# An antibody Fv against a DsrH-like protein

The binder covered a patch of an archaeal DsrH-like protein where a helix, bearing both acidic and hydrophobic side chains, lay beside strands and loops. All structures and binding outcomes here were computed predictions, and none was measured in an experiment.

Target: MNGGELLDDSENTTRDVFLLTKPPKSDRAKICLRLAALSKNAILYLAGDGVYNLLGDAIEALPSARIFACKEDLEARGVQPGRIAETHCDFYDILVEEMMLDGNRIYTF

Starting Fv: VH: QVQLKESGPGLVAPSQSLSITCTVSGFDLSKKAMSWIRQPPGKGLEWLGVIGGRGYTKYNSAFLSRLSISKDNSKSQVFLKMNSLQTDDTAIYYCVRWIGGRDQVWGAGTTVTVSS VL: DVLMTQTPLSLPVSLGDQASISCRSSQSLLNVLEDLFREWYLQKPGQSPQLLIYKLSNRGSGVPDRFSGSGSGTDFTLKINRVEAEDLGLYYCFQILQGQFTFGGGTKLEIK

Modelled complex:
Amino acid sequence: MNGGELLDDSENTTRDVFLLTKPPKSDRAKICLRLAALSKNAILYLAGDGVYNLLGDAIEALPSARIFACKEDLEARGVQPGRIAETHCDFYDILVEEMMLDGNRIYTF
Amino acid sequence: QVQLKESGPGLVAPSQSLSITCTVSGFDLSKKAMSWIRQPPGKGLEWLGVIGGRGYTKYNSAFLSRLSISKDNSKSQVFLKMNSLQTDDTAIYYCVRWIGGRDQVWGAGTTVTVSS
Amino acid sequence: DVLMTQTPLSLPVSLGDQASISCRSSQSLLNVLEDLFREWYLQKPGQSPQLLIYKLSNRGSGVPDRFSGSGSGTDFTLKINRVEAEDLGLYYCFQILQGQFTFGGGTKLEIK
């Protein structure tokens, strides 16, 4: 399908951008999801083995975060995004734009 | 059938400005990041900058004062402008769809020579 | 500040040899970002560069399995298991460094 929705940037508030590439049950994934749950303005990007976190309950504890998952990585691993994650064929374009915006805080796991 | 075609002036005098147009087809320019990359004769690749689908730009800091990237989504065109050219700006200039990942397309490039 | 070094600059080989090219930065960035944007390119004579490896170790479309990428920390490497004539040319590494997309200086793979 034709690309993702652009992220809502109508507010001038700092975003916390979390990039998660580690599978569930790893220390890094646990820390990432815990920090994302505490953030007031979180966006979570799932790539690589990080897409497996969609199979666990911990990610549902992020009621206000937008969650993006790499379509290529989902397909390679047989993971369905369910209702909680947006999938985009332009995932890396969107991630690059998030990284380049002033004021965003970038956290990688 | 994604296609990128760079069109530039060929020869430019020192101190003048360079303008290059990249005309694209086969995809929605409003949805993809586009980079400009150059290669001076006998030298390596040099990233100049990127324009995102939403129009946000980022430039190589070495060129920040004299480089501008813009686009027109309705005409499927991306533009590179560089001011104050010198002879070491002689290069092949490429437009490239996307900066990473599997889904890349490179133009054939256009040669710009800066000479009096 | 942070430098990226690609080695060797010239790599003469015989056909069928194994070849190895390295890219190194002077300091490590955040690990996950490093891997996602670590790429290798081949530029054959008279052609535009073509993607070989993306996301550190994934082969691009149509790239033979004799090409492999690996790395960690400050270093990442391209290996060619058995060099063929079509593999000759200029190789470039690529990554994000200090918030900018950066190419290595290049490696010329050529016949001894």
């Amino acid at each position: 399908m034709n690309g993702g929705e652009l992220l809502d940037d109508s507010e001038n508030t700092t975003r916390d951008v979390f990039l998660l590439t580690k599978p569930p049950k790893s220390d890094r994934a646990k820390i990432c999801l815990r920090l994302a749950a505490l953030s007031k303005n979180a966006i979570l990007y799932l790539a690589g083995d990080g897409v497996y976190n969609l199979l666990g309950d911990a990610i549902e504890a992020l009621p206000s975060a937008r969650i993006f998952a790499c379509k290529e990585d989902l397909e390679a691993r047989g993971v369905q995004p369910g209702r909680i994650a947006e999938t985009h064929c332009d995932f890396y374009d969107i991630l690059v734009e998030e990284m380049m915006l002033d004021g965003n805080r970038i956290y990688t796991f | 059938q994604v296609q990128l075609k760079e069109s530039g002036p060929g020869l430019v005098a020192p101190s003048q400005s360079l303008s290059i147009t990249c005309t694209v087809s086969g995809f929605d320019l409003s949805k993809k990041a586009m980079s400009w990359i150059r290669q001076p004769p006998g030298k390596g690749l040099e990233w100049l900058g990127v324009i995102g689908g939403r129009g946000y730009t980022k430039y190589n800091s070495a060129f920040l004062s004299r480089l501008s990237i813009s686009k027109d989504n309705s005409k499927s065109q991306v533009f590179l402008k560089m001011n104050s050219l010198q002879t070491d700006d002689t290069a092949i200039y490429y437009c490239v769809r996307w900066i990473g990942g599997r889904d890349q397309v490179w133009g054939a490039g256009t040669t710009v020579t800066v000479s009096s | 500040d942070v430098l990226m070094t690609q080695t060797p600059l010239s790599l003469p080989v015989s056909l069928g040899d194994q070849a190895s090219i390295s890219c190194r930065s002077s300091q490590s960035l955040l690990n996950v970002l490093e891997d996602l944007f670590r790429e290798w390119y081949l530029q054959k004579p008279g052609q535009s560069p073509q993607l070989l490896i993306y996301k550190l170790s994934n082969r691009g479309s149509g790239v033979p399995d004799r090409f492999s990428g690996s790395g960690s920390g400050t270093d990442f490497t391209l290996k060619i298991n058995r060099v063929e004539a079509e593999d000759l040319g200029l190789y470039y590494c690529f990554q994000i460094l200090q918030g900018q997309f950066t190419f290595g200086g290049g490696t010329k793979l050529e016949i001894k």

HC and LC mark the binder's heavy and light chains, each numbered sequentially rather than by an antibody scheme. Each variant was made from the best design so far, called the parent, and compared with it.

## The helix face and adjoining strands

HC R54K + LC L33I weakened the modelled interaction. In the parent, HC R54 in CDR-H2 formed a salt bridge with target E97, while LC L33 in CDR-L1 rested against target L19, M99 and T108. Both swaps kept the chemical class but changed the shape. The variant could not be placed reliably, and neither swap could be singled out.

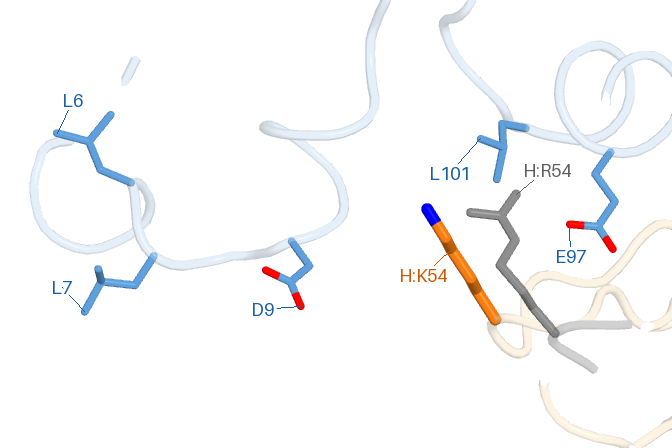
HC R54K near target D9, E97 and L101, with the old side chain in gray, the new one in orange and target residues in blue. Only one of the repeated predictions is pictured each time, with dashes for its possible hydrogen bonds; a bond that most other predictions lack is treated as absent in the text.

HC W98K also made the predicted interaction weaker. This CDR-H3 tryptophan had lain against target D93 and V96, and the lysine variant had no dependable placement. A possible charge pair with D93 apparently could not replace the broad ring.

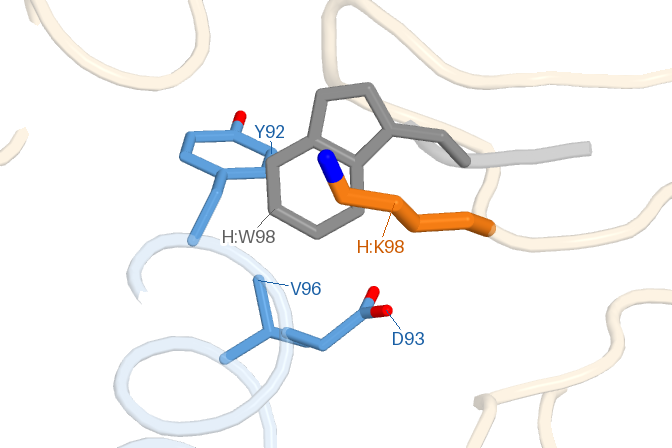
HC W98K beside target Y92, D93 and V96.

LC V32I left the modelled interaction about level. Packing at this CDR-L1 position shifted from target T21 and T108 to T108 and F109. Elsewhere, HC K32 gained a salt bridge with target D93 and HC R102 packed against target E72, without net benefit. The starting design remained the parent.

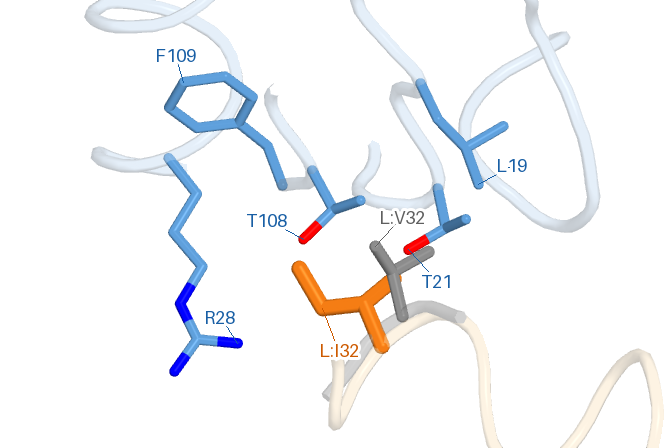
LC V32I among target T21, T108 and F109.

## CDR-H1 and the loops around it

With HC A33L, the modelled interaction became much stronger. The CDR-H1 alanine had made no steady contact, whereas leucine packed against target D93 and V96 and formed a backbone hydrogen bond to D93. In CDR-H2, HC G55 and Y56 gained backbone hydrogen bonds to target E97 and HC R54 packed against it, although LC F101 lost target M100. The larger side chain probably filled a gap and seated the heavy chain better on the helix. This variant became the parent.

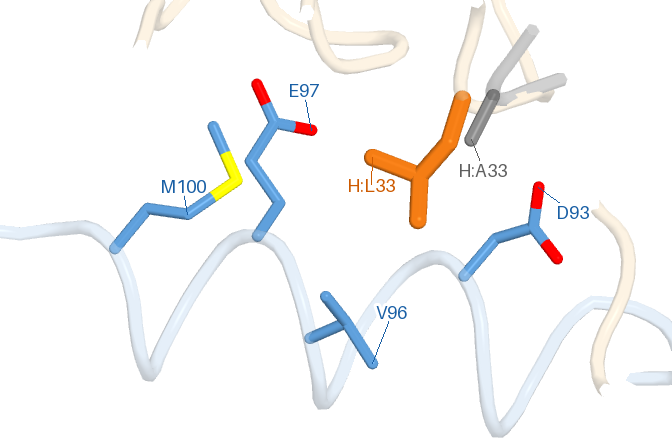
HC A33L facing target D93, V96, E97 and M100.

HC G52R + LC F37L made the predicted interaction far weaker. HC G52 had only grazed target E97 and M100, while the LC F37 ring had covered target Y92, V96 and M99. No trustworthy pose emerged. Crowding by arginine, loss of aromatic packing, or both could have been responsible.

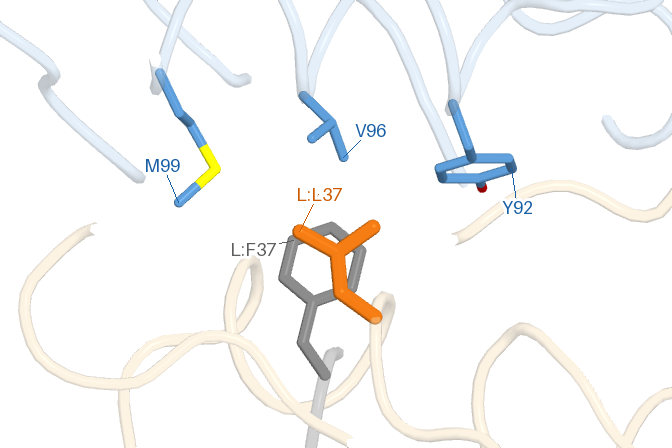
LC F37L opposite target Y92, V96 and M99.

LC V32T made no appreciable difference to the modelled interaction and was not kept. Valine in this parent packed only against target T21, which the similarly sized but polar threonine merely brushed. That contact seemed to contribute little.

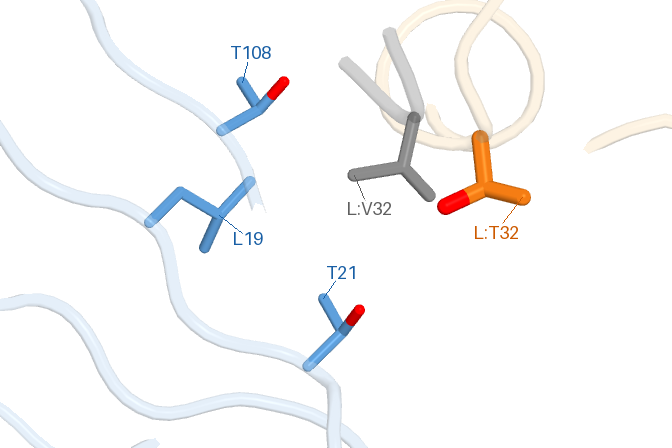
LC V32T near target L19, T21 and T108.

## CDR-H2 at the end of the helix

After HC K58Y, the modelled interaction was weaker. Both side chains lay against target M100, and LC Y54 gained packing with target E72, so the contacts did not explain the decline. Lysine stayed.

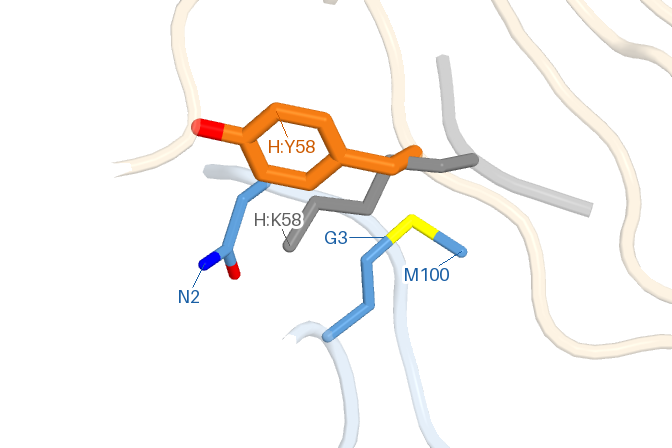
HC K58Y with target N2, G3 and M100.

HC G52Y + HC Y56F weakened the computed interaction sharply. HC Y56 had packed against target E97 and L101, with a backbone hydrogen bond to E97. The variant removed its hydroxyl and put a bulky ring where glycine had skimmed target E97 and M100. Its position on the target was too uncertain to assign new contacts.

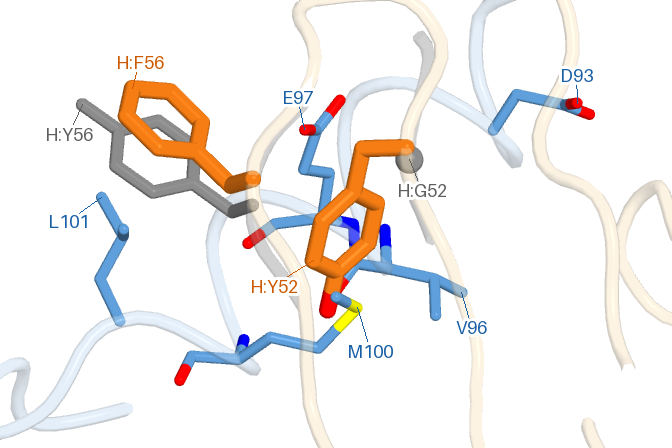
HC G52Y + HC Y56F laid onto the parent's pose, near target E97, M100 and L101.

HC Y56F alone gave a weaker modelled interaction too. Phenylalanine still packed against target E97 and L101, and both it and LC F101 picked up target M100. However, the backbone hydrogen bonds from HC positions 55 and 56 to target E97 disappeared, and extra hydrophobic contact apparently did not compensate. The milder decline suggested that HC G52Y had done additional harm in the pair.

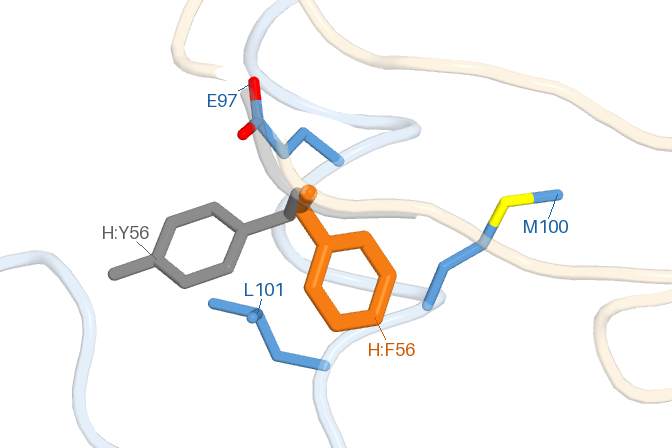
HC Y56F beside target E97, M100 and L101.

HC Y56H strengthened the modelled interaction. Histidine preserved the packing against target E97 and L101 and the backbone bond to E97. It added hydrogen bonds to target D9 and E97 and packing against D9, while HC W98 gained contact with target D93. A smaller ring with polar nitrogens seemed to suit this acidic edge. The swap was carried forward with HC A33L.

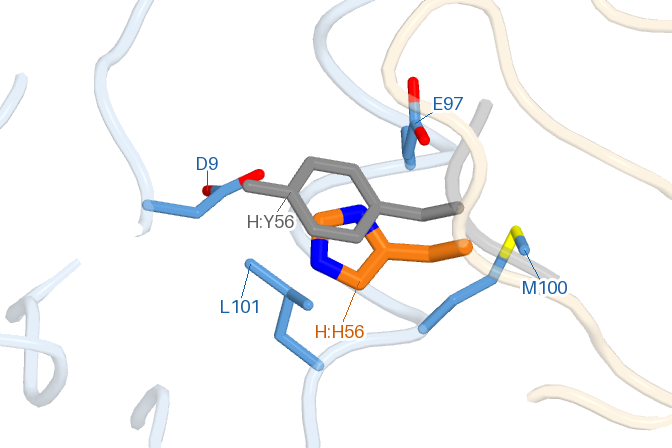
HC Y56H among target D9, E97 and L101.

The predicted interaction was much weaker with HC G53R. Arginine kept glycine's backbone hydrogen bond to target E97 and added packing and a salt bridge there, while HC W98 gained a hydrogen bond to target D93. But HC L33 lost its backbone bond to D93, and HC R54 lost both its packing against E97 and a salt bridge with target E98. The new arginine probably competed with its neighbour, so an attractive local contact came at the expense of the wider network.

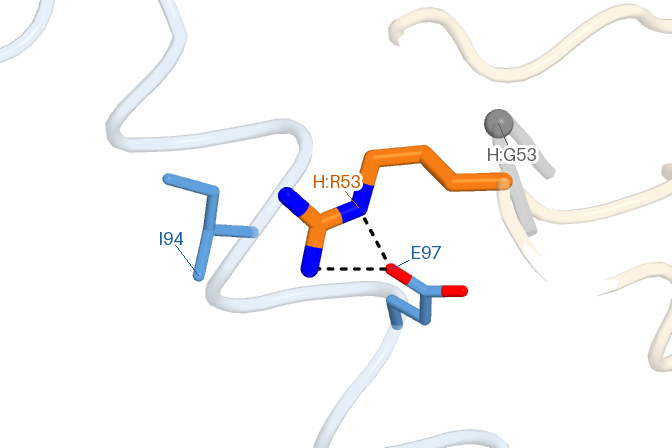
HC G53R next to target I94 and E97.

## CDR-L1 and the heavy-chain loops across the helix

HC G52R + LC L33M greatly weakened the modelled interaction. Flexible methionine replaced the leucine lying against target L19, M99 and T108, and arginine again replaced the glycine near target E97 and M100. No reliable pose resulted. Every variant that enlarged HC G52 fared much worse, suggesting a lack of room, though that position was never changed alone.

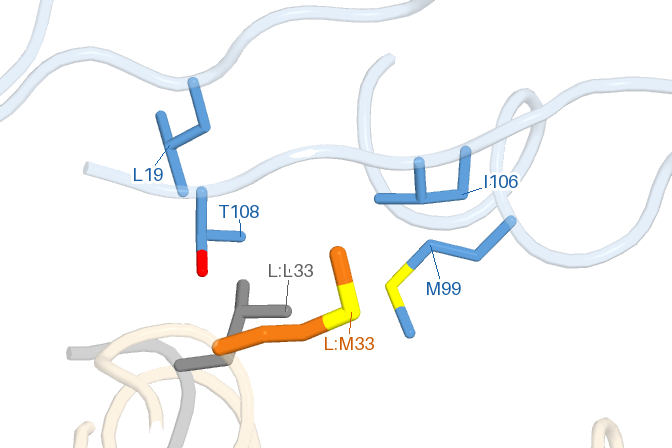
LC L33M near target L19, M99, I106 and T108.

HC L33W + LC L36N likewise left the computed interaction far weaker. The parent's HC leucine had fitted against target D93 and V96, and its LC leucine against target Y92. Tryptophan may have been too large, or asparagine too polar for the tyrosine ring, but with two swaps and an uncertain placement the cause stayed open.

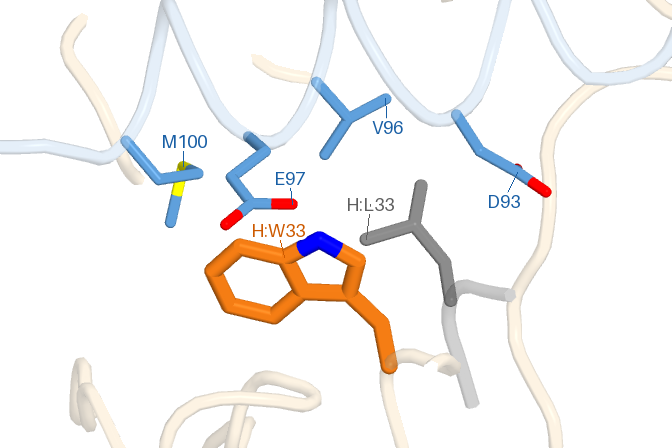
HC L33W facing target D93, V96, E97 and M100.

With LC V32S, the modelled interaction was essentially unchanged. Serine scarcely reached target T21, where valine had packed. LC N31 gained a hydrogen bond to target T108 and HC K31 met target L6, while HC W98 lost target D93. These shifts seemed to balance, and the parent was retained.

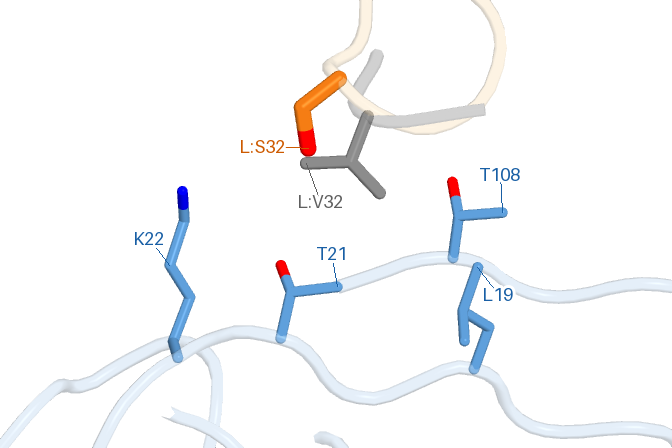
LC V32S near target T21, K22 and T108.

HC G100F + LC L30D made the modelled interaction stronger. Neither original residue had touched the target steadily. The CDR-H3 phenylalanine now packed against target Y92 and V96, and the CDR-L1 aspartate lay against target T108 and hydrogen-bonded to it. HC R54 gained a hydrogen bond to the backbone of target I94, while HC H56 lost its side-chain bond to target E97. Each new residue plausibly suited its surroundings, but their contributions were not separated. Both were kept.

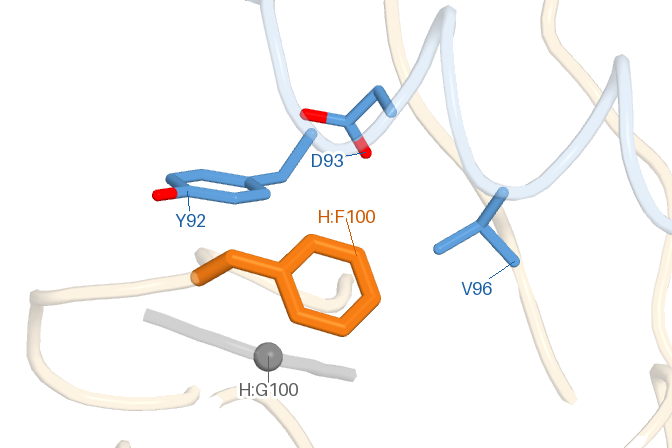
HC G100F beside target Y92, D93 and V96.

## The interface as a whole

The best design carried HC A33L + HC Y56H + HC G100F + LC L30D. Its modelled interaction was much stronger than the starting design's, and its interface was predicted with confidence.

Final Fv: VH: QVQLKESGPGLVAPSQSLSITCTVSGFDLSKKLMSWIRQPPGKGLEWLGVIGGRGHTKYNSAFLSRLSISKDNSKSQVFLKMNSLQTDDTAIYYCVRWIFGRDQVWGAGTTVTVSS VL: DVLMTQTPLSLPVSLGDQASISCRSSQSLDNVLEDLFREWYLQKPGQSPQLLIYKLSNRGSGVPDRFSGSGSGTDFTLKINRVEAEDLGLYYCFQILQGQFTFGGGTKLEIK

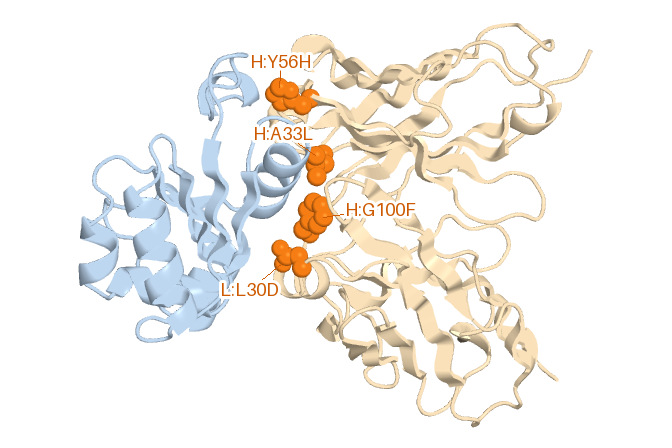
The whole final complex, with the target in pale blue, the binder in pale orange and side chains that differ from the start as orange spheres.

The predictions favored hydrophobic cover over target Y92, V96 and M99. Leucine at HC 33 was the clearest gain, and the best design also used phenylalanines at HC 100 and LC 37 and leucines at LC 33 and 36. At the acidic edge formed by target D9, E97 and E98, they favored CDR-H2 backbone hydrogen bonds to E97, supported by arginine at HC 54 and histidine at HC 56. Lysine was preferred to tyrosine at HC 58 and, in the final design, formed a salt bridge with target D102. Aspartate at LC 30 offered target T108 a polar partner, while LC 32 accepted valine, isoleucine, threonine and serine about equally.

The predictions disfavored arginine at HC 53, phenylalanine at HC 56 and lysine at HC 98, although HC W98 was not among the final contacts. On the less direct evidence of paired swaps, they also argued against bulk at HC 52, tryptophan at HC 33 and reduced hydrophobic surface at LC 36 and 37.